# Design review: a minibinder for Paenibacillus HPr

The target was an HPr family phosphocarrier protein from Paenibacillus, and the binder was a helical, 74-residue minibinder. All structures and binding outcomes here were computed, and none was measured.

Target sequence: METEVIIHNPLGIHSRPAGAVMKMAALFPCDVRLIKADKEANGKSIVSILALEMNYGDKVVLKTSGEREEEALRQIGAVLSAVFE

Starting binder: SEISEEEFEKMVDFLRELLKYFKNNDLENKEEFYEAVRRKMKRAGIPESPFFREHVEELYELLLERRKEKEKKR

Predicted starting complex, target first:
Amino acid sequence: METEVIIHNPLGIHSRPAGAVMKMAALFPCDVRLIKADKEANGKSIVSILALEMNYGDKVVLKTSGEREEEALRQIGAVLSAVFE
Amino acid sequence: SEISEEEFEKMVDFLRELLKYFKNNDLENKEEFYEAVRRKMKRAGIPESPFFREHVEELYELLLERRKEKEKKR
Repeated sequence: METEVIIHNPLGIHSRPAGAVMKMAALFPCDVRLIKADKEANGKSIVSILALEMNYGDKVVLKTSGEREEEALRQIGAVLSAVFE
Repeated sequence: SEISEEEFEKMVDFLRELLKYFKNNDLENKEEFYEAVRRKMKRAGIPESPFFREHVEELYELLLERRKEKEKKR
């Protein structure tokens, strides 16, 4: 399954939100991919997420495949689009 | 317990600094990469651990993959 997410964090996906994305993805057995333009990241790898350099306003495709992929898509997508304080 | 949220955030912040550093400083080889990382870990007061080393190895592989993509057509 896949959906498009807009990054609403004014400072982008920095350390705190990047950690939150990785930790949420780790709760699910399915494969989790994040795609920005021609770059792709493993949503369960903190280094991979950081290297994607997701910034405010970026369009990111979240892709989940496997067991509980629908729930994973919704919950990880919510973390990606959230604003951290 | 083992790793606090604050310790995890500090590790992630350090990994971000490594990414920024190697974006501005080209790698010559694997040995030079790890020497630079060890030096930066010492300066930051970050102890070596198997867990942290795995993330650093992933970083090296990612940087190596980017270099290979540039060289593939030539």

The site was mostly helical. Target Met22, Ile46, Val47, Leu50 and Ala51 offered nonpolar surface, while target His14, Ser15, Arg16, Lys23, Ser45 and Glu53 offered polar or charged partners. The binder met them with helices 1 and 3.

Each step applied swaps to the working design, the best binder so far. Residues below belong to the binder unless labelled as the target's.

## The two contact helices

Step 1 swapped Arg16 to His and Glu58 to Tyr, and predicted affinity decreased. His16 stayed against target His14 and Leu50 but no longer reached target Ser15. Tyr58 gave up a hydrogen bond to target Ser45 to lie against target Val47 and Ser48, and Leu62 lost contact with target Ala51. The new packing apparently did not repay these losses.

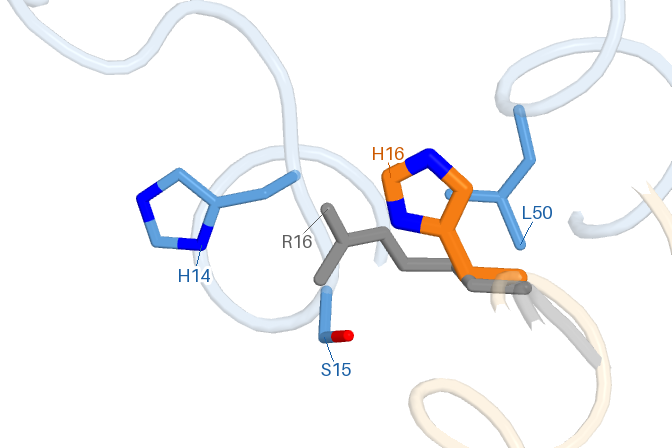
Arg16 to His near target His14, Ser15 and Leu50, with the old side chain gray, the new one orange and target residues blue. Only one of the repeated predictions is pictured each time, with dashes for its possible hydrogen bonds; the description keeps to bonds found in a majority of the models.

Step 2 combined Phe8 to Trp, Leu15 to Asn and Arg16 to Gln. Predicted affinity decreased sharply, and no reliable bound arrangement emerged. Phe8 had rested on target Gly19, Met22 and Lys23, and Leu15 on target Val47. A larger ring or an amide facing valine could have spoiled the fit, as could losing the arginine.

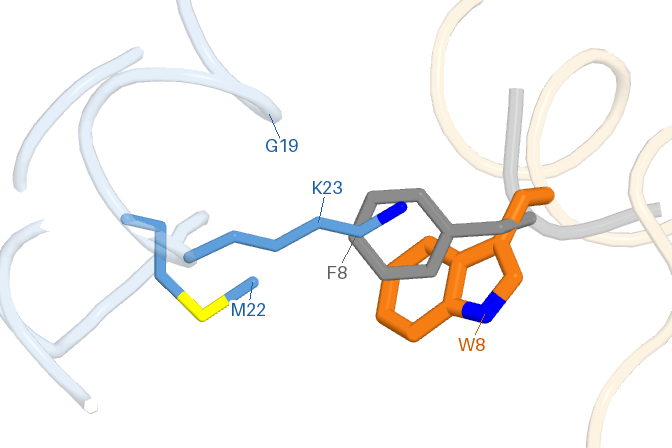
Phe8 to Trp, overlaid on the earlier pose, beside target Gly19, Met22 and Lys23.

With His55 to Ser and Glu58 to Asp in step 3, predicted affinity increased, and both swaps entered the working design. Asp58 kept the hydrogen bond to target Ser45. His55 had leaned on target Ile46, whereas Ser55 only grazed target Ile46 and Val47. Arg16 lost contact with target His14, but Phe51 now settled against target Met22 and Ile46, perhaps because the shorter side chains made room.

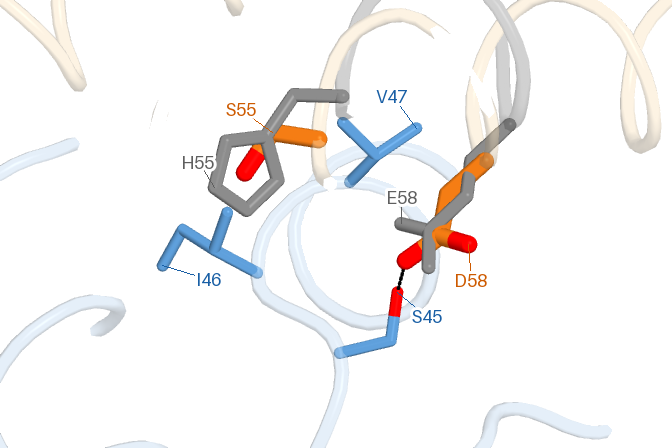
Glu58 to Asp and His55 to Ser, with target Ser45, Ile46 and Val47.

## Around target Ser15, Val47 and Leu50

Val12 to Met and Asp58 to Leu, in step 4, greatly decreased predicted affinity and left the binder's placement uncertain. Val12 had nestled among target Ser15, Ile46 and Leu50, where methionine may have been too long. Leucine also lacked a group to replace the hydrogen bond to target Ser45.

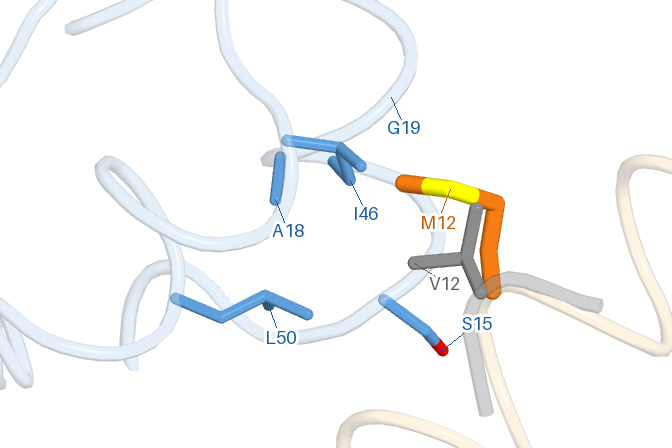
Val12 to Met among target Ser15, Ala18, Gly19, Ile46 and Leu50.

Step 5 paired Val12 to Met with Asp13 to Glu; predicted affinity again decreased steeply, with no dependable complex. Asp13 had hydrogen-bonded to target Ser15, and an extra carbon could have misplaced its carboxylate. The repeat cast suspicion on Met12, though it was never tried alone.

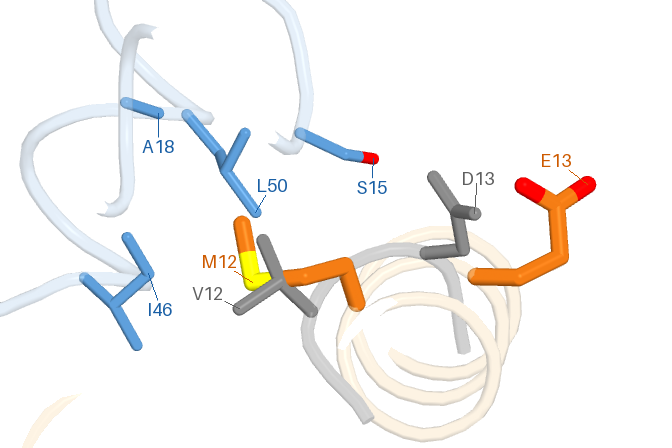
Val12 to Met and Asp13 to Glu beside target Ser15, Ala18, Ile46 and Leu50.

Step 6 swapped Leu15 to Gln and Leu59 to Ile, bringing a large decrease in predicted affinity. The two leucines had met target Val47 from different helices. The new contacts were uncertain, but making one side chain polar and moving the other's branch point plausibly loosened this nonpolar cover.

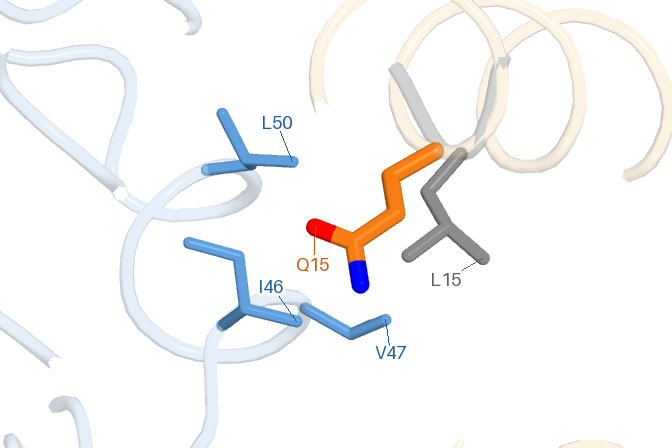
Leu15 to Gln, superimposed on the earlier pose, near target Ile46, Val47 and Leu50.

After Phe8 to Val, Glu9 to Lys and Arg16 to Gln in step 7, predicted affinity decreased greatly, and the binder had no convincing position. Glu9 had formed a salt bridge with target Arg16, which lysine would be expected to repel. The other swaps removed the ring against target Met22 and the arginine that by now hydrogen-bonded to target Ser15.

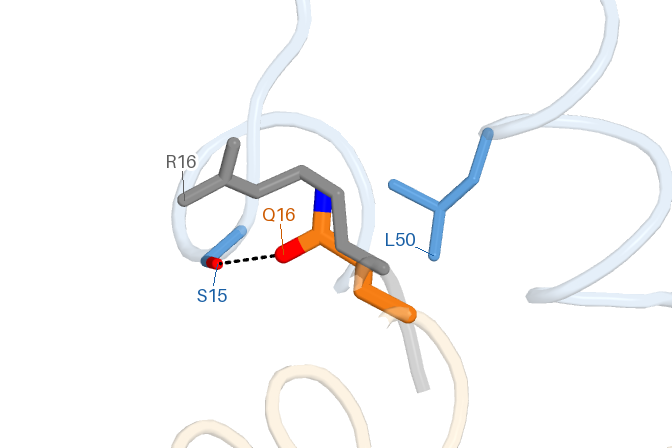
Arg16 to Gln with target Ser15 and Leu50.

Step 8 tried Val12 to Ile, Leu19 to Val and Asp58 to Val. The decrease in predicted affinity was large, and the new contacts were unresolved. Leu19 had spanned target Val47, Leu50 and Ala51, possibly too far for valine to reach. Added bulk at position 12 or a nonpolar group facing target Ser45 may also have contributed.

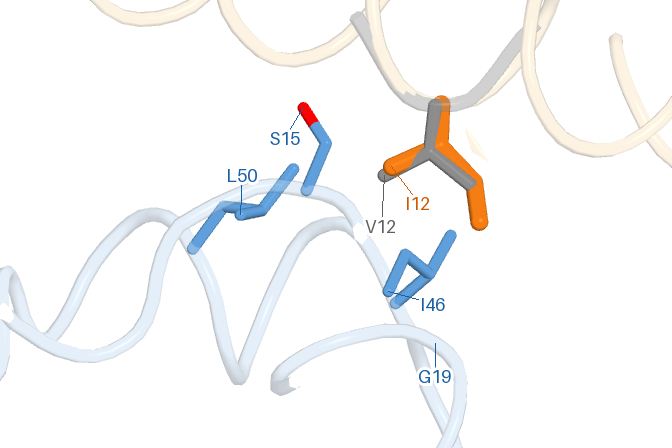
Val12 to Ile amid target Ser15, Gly19, Ile46 and Leu50.

In step 9, Val12 to Glu and Asp13 to Asn sharply decreased predicted affinity, leaving no trustworthy bound structure. Burying a carboxylate where valine had touched target Ile46 and Leu50 was the likelier cost, since asparagine could in principle still bond to target Ser15.

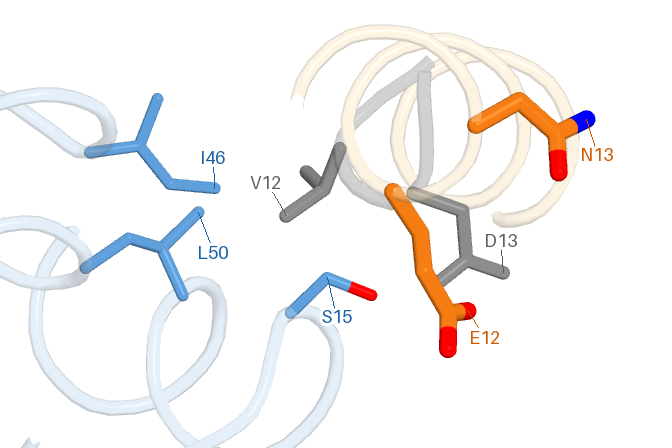
Val12 to Glu and Asp13 to Asn near target Ser15, Ile46 and Leu50.

## Toward target Arg16, Met22 and Ser45

Step 10 swapped Glu2 to Pro and Glu9 to Leu. Predicted affinity increased, and the working design took both. Position 9 traded its salt bridge for packing against target Ser15 while still touching target Arg16, suggesting that the charge pair was dispensable. Position 2, in a loop, had no lasting target contact before or after, so any contribution was probably indirect.

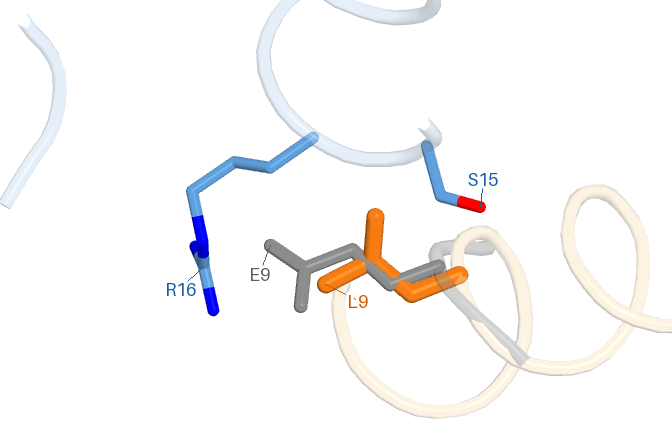
Glu9 to Leu beside target Ser15 and Arg16.

Arg16 to Ser and Phe51 to Tyr followed in step 11, and predicted affinity decreased steeply. Ser16 lost the hydrogen bond to target Ser15 and only brushed target Leu50. Tyr51 did not maintain the contacts with target Met22 and Ile46, perhaps because its hydroxyl suited that nonpolar patch poorly. A salt bridge that Glu5 had by then formed with target Arg16 also disappeared.

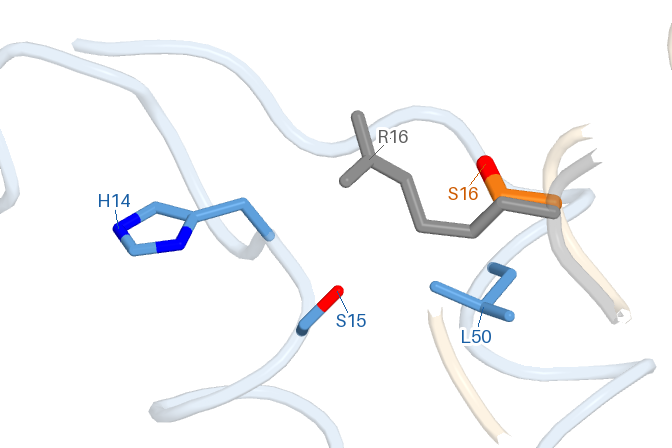
Arg16 to Ser with target His14, Ser15 and Leu50.

Step 12, Asp58 to Gln with Arg66 to Asp, left predicted affinity essentially unchanged, and neither swap was kept. Gln58 still hydrogen-bonded to target Ser45, suggesting that this contact needed no negative charge. Position 66 lost only a faint touch on target Ala51. Elsewhere, Leu9 lost contact with target Ser15, and binder Lys23 came near the like charge of target Lys39.

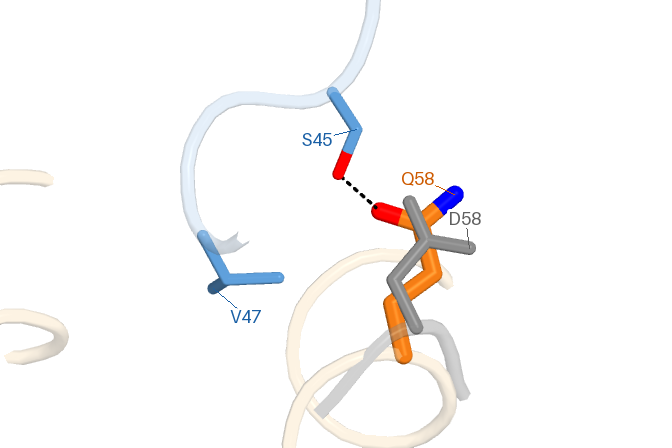
Asp58 to Gln next to target Ser45 and Val47.

## The nonpolar face and its flanking serines

Step 13 combined Asp13 to Glu, Asp58 to Ala and Leu59 to Asn, which greatly decreased predicted affinity. The binder could not be placed reliably. The old residues had hydrogen-bonded to target Ser15 and Ser45 and covered target Val47, so both polar anchoring and packing may have suffered.

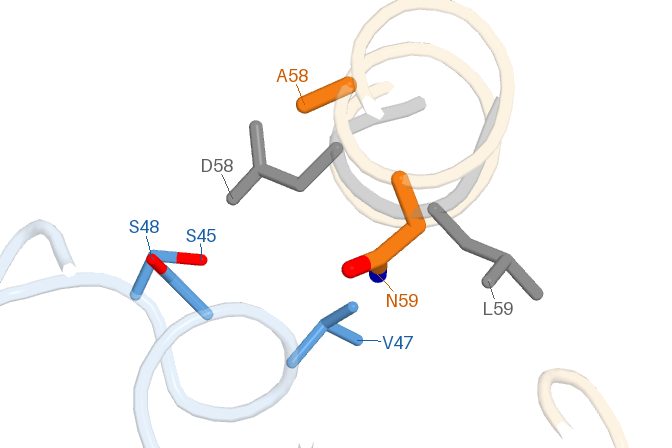
Leu59 to Asn and Asp58 to Ala, overlaid on the earlier pose, with target Ser45, Val47 and Ser48.

When step 14 swapped Phe8 to Ser and Arg16 to Asn, predicted affinity decreased sharply and the binding geometry became unclear. Serine probably could not replace a ring lying across target Gly19, Met22 and Lys23. Asparagine was likely too short to link target Ser15 and Leu50.

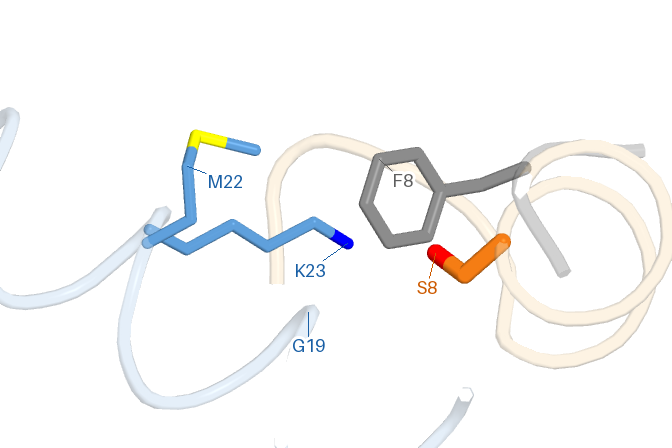
Phe8 to Ser, placed on the earlier pose, by target Gly19, Met22 and Lys23.

Step 15 brought Arg16 to His and Leu19 to Gln, with a large decrease in predicted affinity and no credible complex. Histidine had already missed target Ser15 in step 1. Glutamine additionally put a polar group where leucine had covered target Val47, Leu50 and Ala51, a likely mismatch.

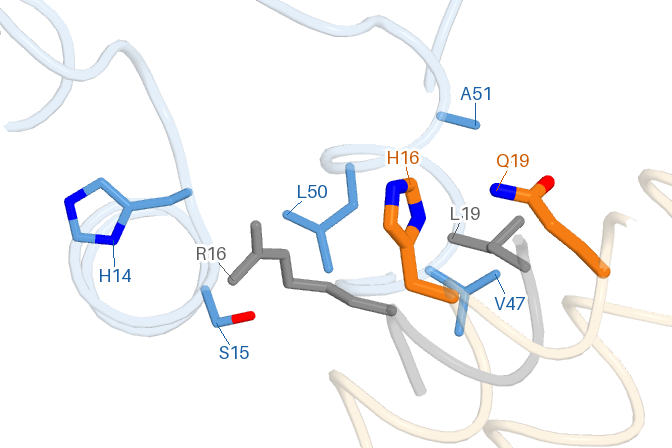
Arg16 to His and Leu19 to Gln with target His14, Ser15, Val47, Leu50 and Ala51.

Step 16 swapped Leu15 to Phe, Phe52 to Met and Val56 to Thr; predicted affinity increased, and all three joined the working design. Phe15 lay against target Val47, as leucine had, while positions 52 and 56 made no persistent target contact before or after. The ring may have filled the space better, but the contacts did not explain the gain or single out a swap.

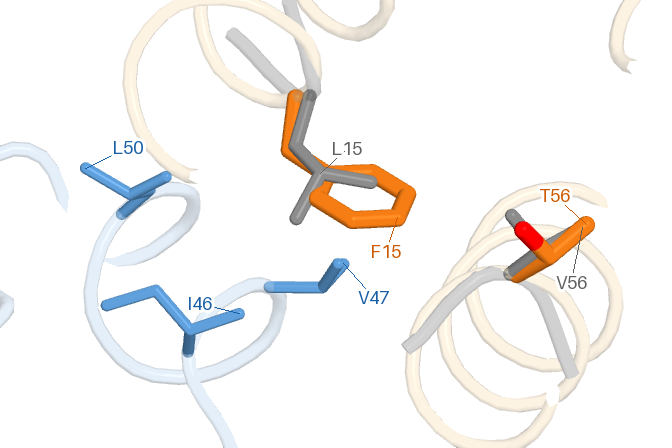
Leu15 to Phe and Val56 to Thr, with target Ile46, Val47 and Leu50.

## The whole interface

The design from step 16 was the best overall, with a confidently modelled interface and a large increase in predicted affinity over the start. It carried Pro2, Leu9, Phe15, Met52, Ser55, Thr56 and Asp58.

Final binder: SPISEEEFLKMVDFFRELLKYFKNNDLENKEEFYEAVRRKMKRAGIPESPFMRESTEDLYELLLERRKEKEKKR

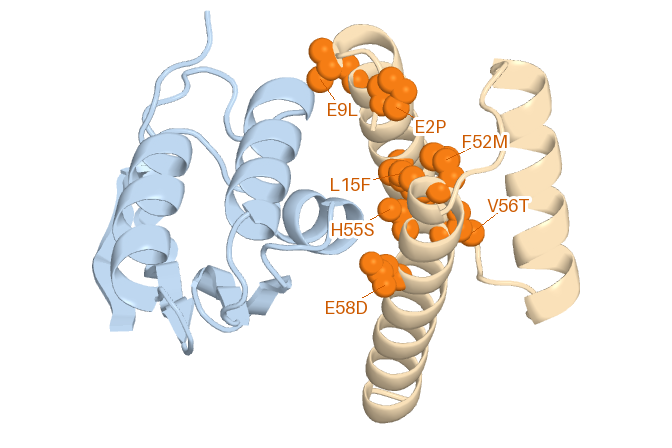
The final complex, with the target pale blue, the binder pale orange and side chains that differ from the start as orange spheres.

Because swaps always came in groups, preferences at single positions remained inferences. The predictions favored a broad nonpolar face: Phe8 and Phe51 around target Met22, a compact Val12 against target Ile46 and Leu50, Phe15 and Leu59 on target Val47, and Leu19 over target Leu50 and Ala51. Leucine at position 9 and a small residue at 55 accompanied gains.

Around that face, they favored Asp13 and a long Arg16 bonding to target Ser15, and a hydrogen-bonding side chain such as Asp or Gln at position 58 for target Ser45. Binder Lys23 paired with target Glu53 but was never varied. The predictions argued against enlarging or charging position 12, putting polar residues at 15, 19 or 59, making 58 nonpolar, and replacing Phe8, Asp13, Arg16 or Phe51, even with close relatives.